Engineer: The target is a polymer-forming cytoskeletal protein from Polynucleobacter: MFEFSKKGPMADTQLTYQTTVGTGSSVTGNFTHRGNMLLSGHLVGDIHQDDAAPDAANGFTAVIGKTGFLEGDIHSAHAIIIGRINGSVLAKGRVEVYPGAVVCGDITYTQINVHPDAKVNGNLKCLLPDTLNIAATTTEVDDLASNVVLMTKAEGA

The starting binder is this nanobody, numbered sequentially along its chain: QVQLVESGGGLVQTGDSLRLSCAASGRTSSIYAMGWFRQAPGKERELVAAINWSSGSTYYADFAKGRFTISRDNAKNMLYLRMSSLKPEDTAVYYCAANTHYSGRIIEELFFYWGQGTQVTVSS

Here is the predicted structure of the unmutated complex.
Amino acid sequence: MFEFSKKGPMADTQLTYQTTVGTGSSVTGNFTHRGNMLLSGHLVGDIHQDDAAPDAANGFTAVIGKTGFLEGDIHSAHAIIIGRINGSVLAKGRVEVYPGAVVCGDITYTQINVHPDAKVNGNLKCLLPDTLNIAATTTEVDDLASNVVLMTKAEGA
Amino acid sequence: QVQLVESGGGLVQTGDSLRLSCAASGRTSSIYAMGWFRQAPGKERELVAAINWSSGSTYYADFAKGRFTISRDNAKNMLYLRMSSLKPEDTAVYYCAANTHYSGRIIEELFFYWGQGTQVTVSS
Repeated sequence: MFEFSKKGPMADTQLTYQTTVGTGSSVTGNFTHRGNMLLSGHLVGDIHQDDAAPDAANGFTAVIGKTGFLEGDIHSAHAIIIGRINGSVLAKGRVEVYPGAVVCGDITYTQINVHPDAKVNGNLKCLLPDTLNIAATTTEVDDLASNVVLMTKAEGA
Repeated sequence: QVQLVESGGGLVQTGDSLRLSCAASGRTSSIYAMGWFRQAPGKERELVAAINWSSGSTYYADFAKGRFTISRDNAKNMLYLRMSSLKPEDTAVYYCAANTHYSGRIIEELFFYWGQGTQVTVSS
């Protein structure tokens, strides 16, 4: 018997932030964060995570808080959207979009959760595993996550 | 719409125990999770403990483990925090908070409903 992904009671749900932009604050320019970031103010520019940080192995989360407004793109590994983003989320990992959130732009992800009453106006683009990309042939069910309805492609290796 | 009212705060001595209560009213069927947060003077508000309302699964901040116990009574719509071995650094305003949408996450940003807070003061 193995216990893959077994979580303790709610333990994986807590985030701590090394960077916070508070309500009423405004920043212009691109921002690179180590650790998790909370945006509750207004940022004009892109958010990047520091991929070279020694603690970056599981990726960092950019959180757009309830009062947060991002005009630009998120390049962090994970994203949690509670407020508003005018731009795209280019995550390699998990994206969560909560009730009341507004996303005007595309969302790239490997896992996604879009809650009721969240508003997303853009394409959802699932990143496929490298083995599927290398195979060069897909069952079209996998390609439908790329925002294109295609005829079934031939199977291959 | 959920309303939350805390009670049970007060002045106690180091080493004492105290039980906080939170009464939830209004559209309580929408509650997904509840938690206790605290804010000491000059510090940011921090999570103390949280509980999933239906499953009873719990989370505790590191400083609370072994000393604090969160519990709930779904039938009475009551949330509790039993605090033992209190220290002066536990002095804070304690808030009850509720999250009314599905999430596996316990972060302050997802708690949209808050009580007024109850003061806990732990003297030396």

Analyst: All structures here are computed, so every effect on binding is a prediction rather than a measurement.

Engineer: What does I51V+G104K+E109I do to the starting design?

Analyst: Predicted affinity decreases sharply, and no reliable pose emerges. In the parent, CDR3 residue E109 hydrogen-bonds to target Y17 and rests against Y17 and L38. Isoleucine cannot make that bond, which may matter, though binder I51 and G104, both only grazing the target, change too.

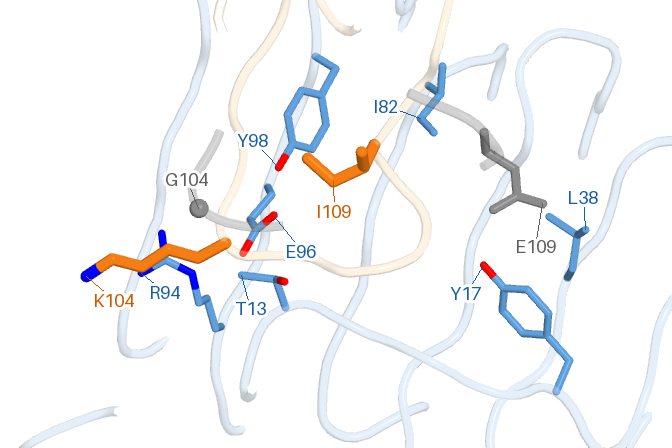
E109I and G104K overlaid on the parent's pose near target T13, Y17 and L38, with old side chains gray, new ones orange and target residues blue. These views use one predicted model apiece and draw its polar contacts as dashes; the text goes by what most predictions agree on, which may be fewer bonds.

Engineer: What about S57V+Y59Q+G104R?

Analyst: It comes out far behind in the prediction, with no dependable placement. The parent's Y59, in CDR2, lies against target M10, A11 and Q14 and hydrogen-bonds to Q14. Glutamine keeps polarity but gives up the broad ring, a possible cost. Binder S57 and G104 have only marginal contacts.

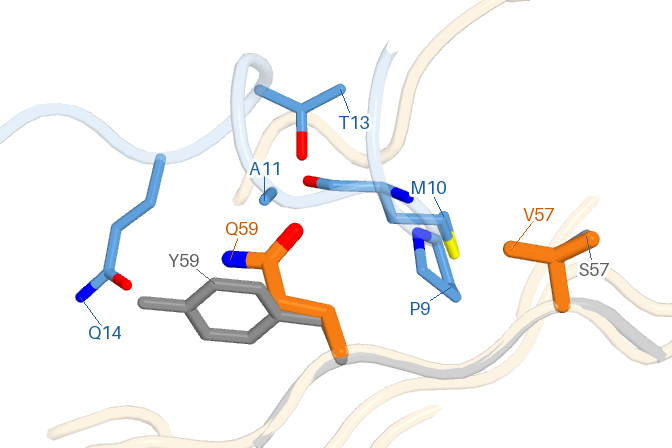
Y59Q and S57V on the parent's pose, beside target M10, A11 and Q14.

Engineer: And R105T+I107L+L110R, all in CDR3?

Analyst: Predicted binding is greatly reduced, and the docking is uncertain. Binder R105 lies along target I80 and forms a salt bridge with E96, which short, neutral threonine cannot replace. Arginine at 110 also puts a charge where leucine meets target I82 and Y98, while I107L reshapes the contact with target L15. Any could contribute.

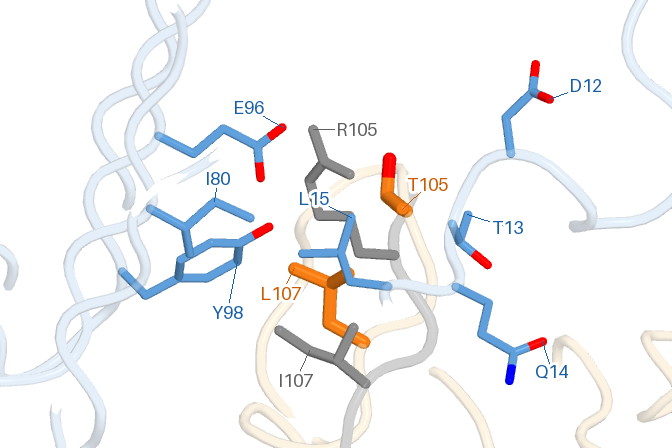
R105T and I107L on the parent's pose, near target L15, I80 and E96.

Engineer: How does R105P+I107F+E108R fare?

Analyst: It is predicted to destabilize the complex severely, leaving no credible pose. Proline removes the charge that pairs with target E96 and constrains the backbone, while phenylalanine may crowd target L15. Binder E108 has no consistent contact to lose.

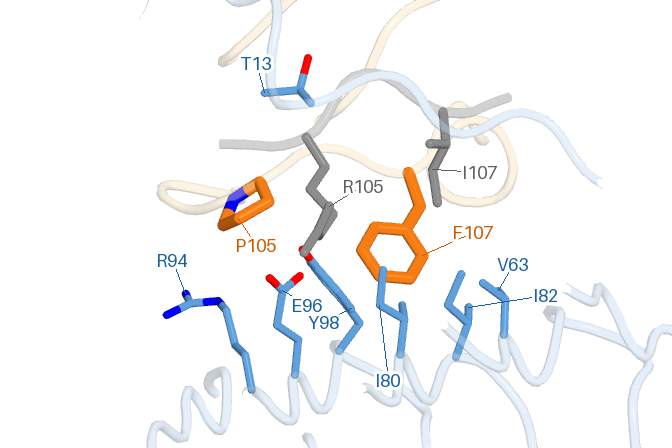
R105P and I107F on the parent's pose, with target I80, R94 and E96.

Engineer: What happens with Y102W+I106V+I107T?

Analyst: This is expected to hurt badly, and its placement is unresolved. The parent's Y102 touches target H115 and makes a backbone hydrogen bond with it, I106 pairs backbones with target T13, and I107 meets L15. Shrinking both isoleucines may weaken the nonpolar fit, though the larger ring at 102 could also interfere.

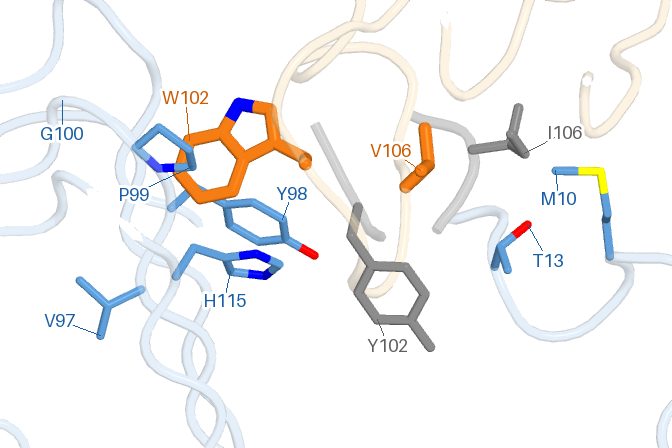
I106V and Y102W on the parent's pose, near target M10, T13 and H115.

Engineer: What of H101W+Y102K+G104D?

Analyst: Predicted affinity increases, so this becomes the parent. The pose shifts. Binder W101 keeps histidine's contact with target P99 but not with Y98, K102 gives up target H115 and just brushes Y98, and D104 grazes T13 as glycine did. Binder I106 also loses target M10. These contacts do not explain the gain, but the H115 contact appears dispensable.

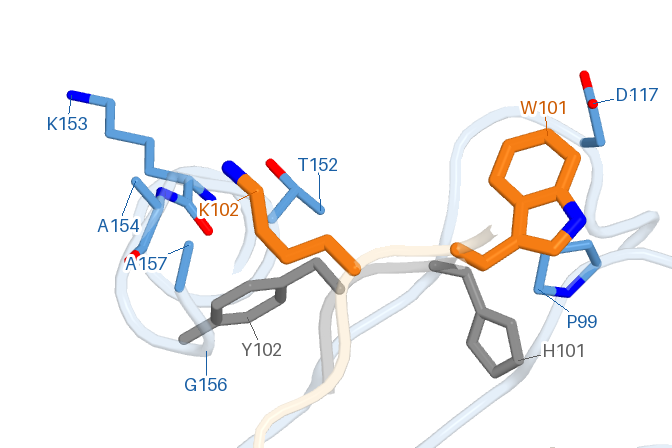
Y102K and H101W, with target P99 and D117.

Engineer: From that parent, what does K102R+S103T+I107R give?

Analyst: A steep decrease in predicted affinity, without a trustworthy pose. Binder S103 hydrogen-bonds to target Y98, and threonine's extra methyl could disturb that fit. I107 now lies against target Q14 and L15, where a long, charged arginine may be hard to accommodate. K102R alters only a faint contact.

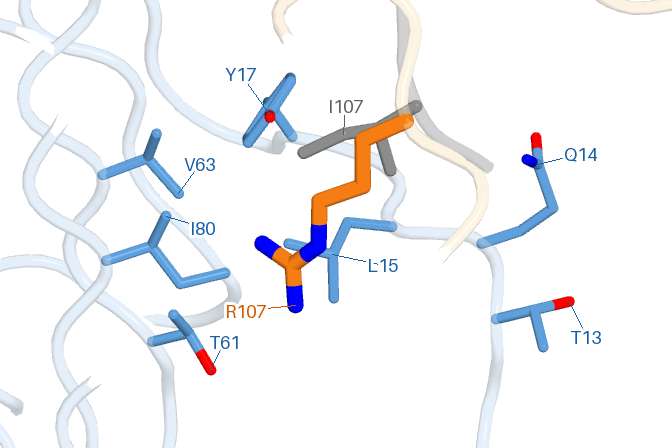
I107R on the parent's pose, beside target Q14, L15 and Y17.

Engineer: And Y32W+R105N+I107M?

Analyst: The variant falls far behind in the prediction and has no convincing pose. The parent's R105 reaches both target E96 and the backbone of D12, a span asparagine is probably too short for. Methionine replaces a branched side chain against target L15 with a flexible one. Y32, in CDR1, makes no lasting contact.

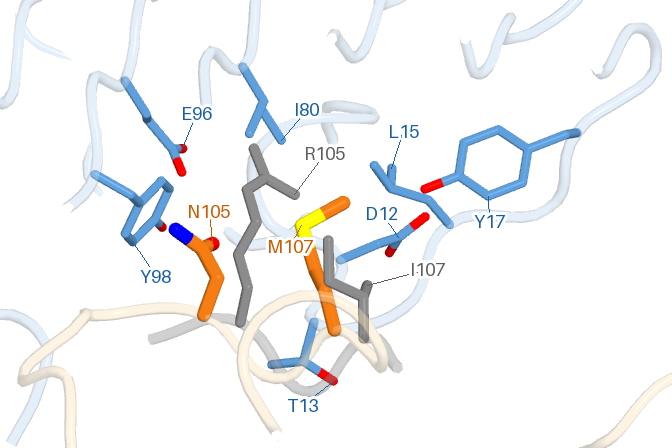
R105N and I107M on the parent's pose, near target D12, L15 and E96.

Engineer: How about R105F+I106A+L110I?

Analyst: Predicted binding is heavily reduced, with the pose in doubt. Phenylalanine could cover target I80 but cannot pair with E96. Alanine can still make the backbone bonds of binder I106 to target T13 and Q14, but offers less surface. L110I moves a branch point beside target I82 and Y98. Their effects cannot be separated.

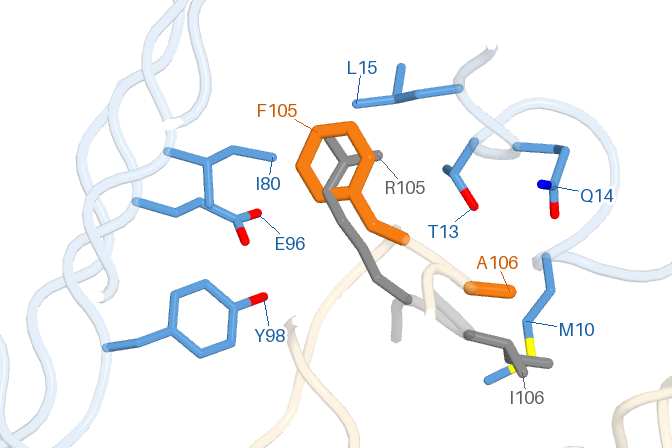
R105F and I106A, with target T13, I80 and E96.

Engineer: What does A33T+N99R+W101Y do?

Analyst: It comes out ahead in the prediction and is carried forward. Binder Y101 lies against both target Y98 and P99, where tryptophan met only P99, so the smaller ring may fit this loop better. Binder positions 33 and 99 make no regular target contact before or after, but could shape the binding loops, so tyrosine cannot take sole credit.

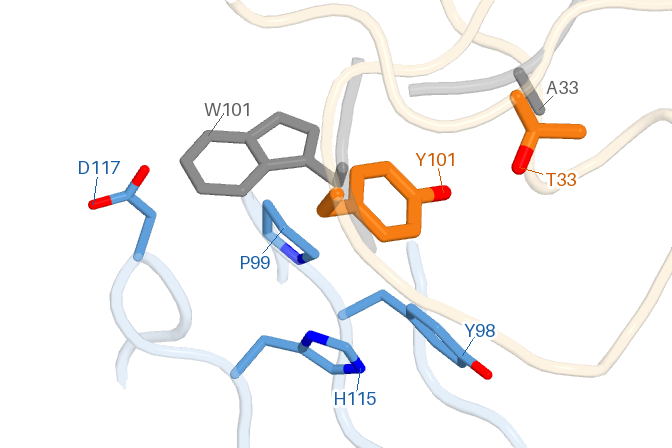
W101Y and A33T, with target Y98 and P99.

Engineer: On that background, what about Y59L+L110M?

Analyst: The pair is expected to hurt considerably, and no pose is well supported. The parent's Y59 rests on target M10 and Q14, and L110 on target I82 and Y98. Both replacements are hydrophobic, which suggests that at least one site needs a particular shape as well as a nonpolar surface.

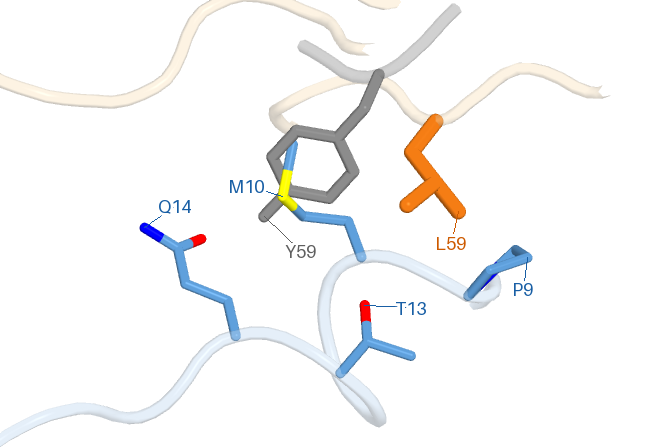
Y59L, beside target M10 and Q14.

Engineer: And S103V+R105N+L110A?

Analyst: Predicted affinity drops a long way, with no reliable docking. Valine lacks serine's hydroxyl for bonding to target Y98, asparagine lacks the charge for E96, and alanine offers little to I82 and Y98. Weakening these neighboring contacts together plausibly loosens CDR3.

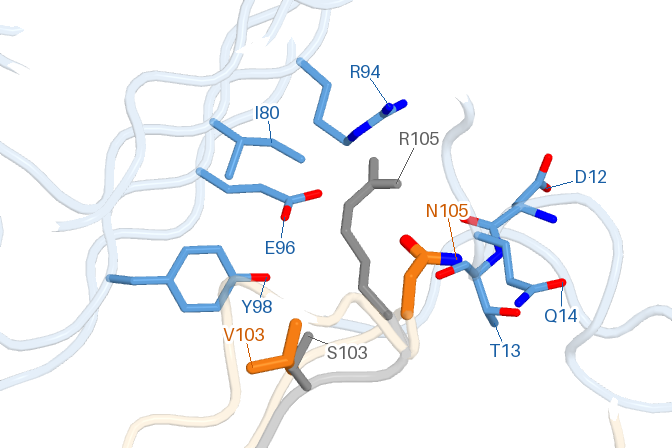
R105N and S103V on the parent's pose, near target I80, E96 and Y98.

Engineer: What comes of Y59F+R105N+F112L?

Analyst: Predicted binding is much reduced, in a shifted pose. Binder N105 hydrogen-bonds to target E96 and touches L15, but arginine's salt bridge, D12 backbone bond and I80 contact are gone. F59 keeps target Q14 and loses M10, while L112 keeps target K66 and loses I82. A neutral bond to E96 may be a poor replacement, though all three positions shed contacts.

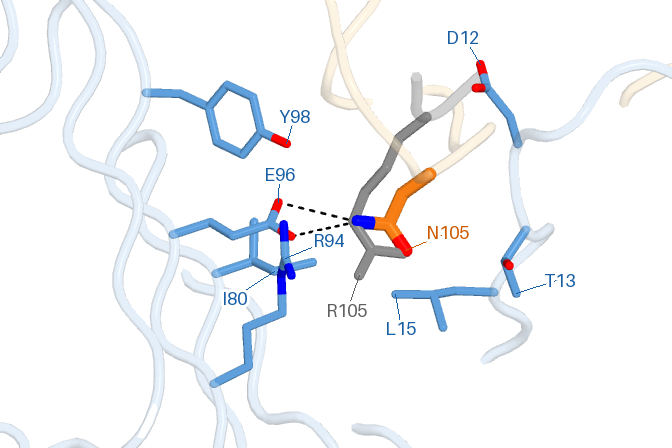
R105N, with target D12, L15, I80 and E96.

Engineer: How does D104E+E109H compare?

Analyst: It is predicted to destabilize the complex strongly, and its pose is uncertain. Binder D104 only skims target T13, whereas E109 bonds to target Y17 and touches L38. Histidine can hydrogen-bond, but perhaps not with glutamate's reach and geometry. The longer side chain at 104 may also contribute.

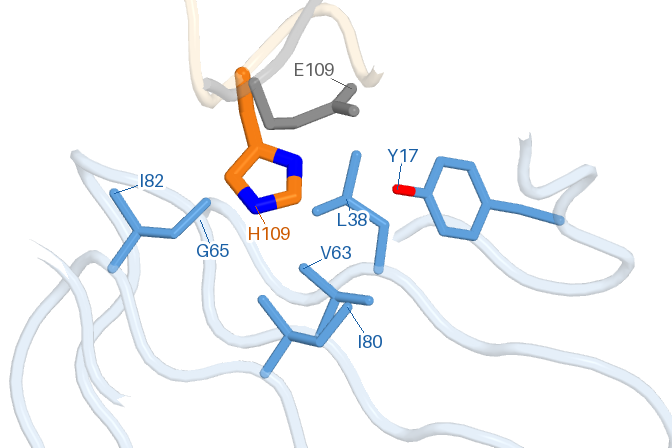
E109H on the parent's pose, beside target Y17 and L38.

Engineer: What about E108P+F112D?

Analyst: Predicted binding is improved, and both substitutions are kept. Binder F112 lay against target K66 and I82, whereas D112 forms a salt bridge with K66, a plausible source of the gain. P108, like the glutamate before it, has no stable target contact but may stiffen CDR3. The pose also shifts, with binder Y59 trading target M10 for F4.

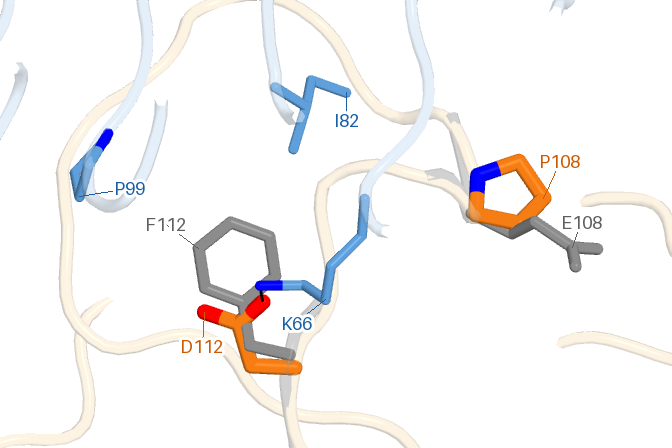
F112D and E108P, with target K66 and I82.

Engineer: Which design is best overall?

Analyst: That one, which carries A33T+N99R+H101Y+Y102K+G104D+E108P+F112D. It is far ahead of the start in the prediction, and its interface is modeled with confidence: QVQLVESGGGLVQTGDSLRLSCAASGRTSSIYTMGWFRQAPGKERELVAAINWSSGSTYYADFAKGRFTISRDNAKNMLYLRMSSLKPEDTAVYYCAARTYKSDRIIPELFDYWGQGTQVTVSS

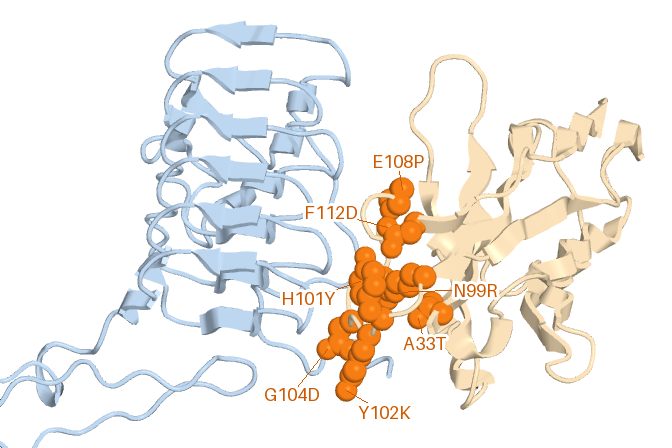
The whole final complex, with the target pale blue, the binder pale orange and side chains that differ from the start as orange spheres.

Engineer: What does this target want from a binder?

Analyst: The predictions favor a conserved CDR3 core, although substitutions always came in groups, so individual preferences are inferences. Arginine at binder position 105 bridges to target E96 despite the nearby positive R94, covers I80 and bonds to the M10 and D12 backbone. Isoleucines at 106 and 107 follow target T13 to L15, with 106 pairing backbone to backbone. Serine at 103 bonds to target Y98, glutamate at 109 bonds to Y17, and leucine at 110 fits against I82 and Y98. In CDR2, tyrosine at 59 supplies a ring and a hydrogen bond for target Q14.

Around that core, the predictions favor tyrosine at binder 101 against target Y98 and P99, and aspartate at 112 opposite K66. They argue against removing the charge at 105 or 109, or reshaping 59, 103, 106, 107 or 110, since every variant touching those positions falls far behind, even with chemically similar replacements.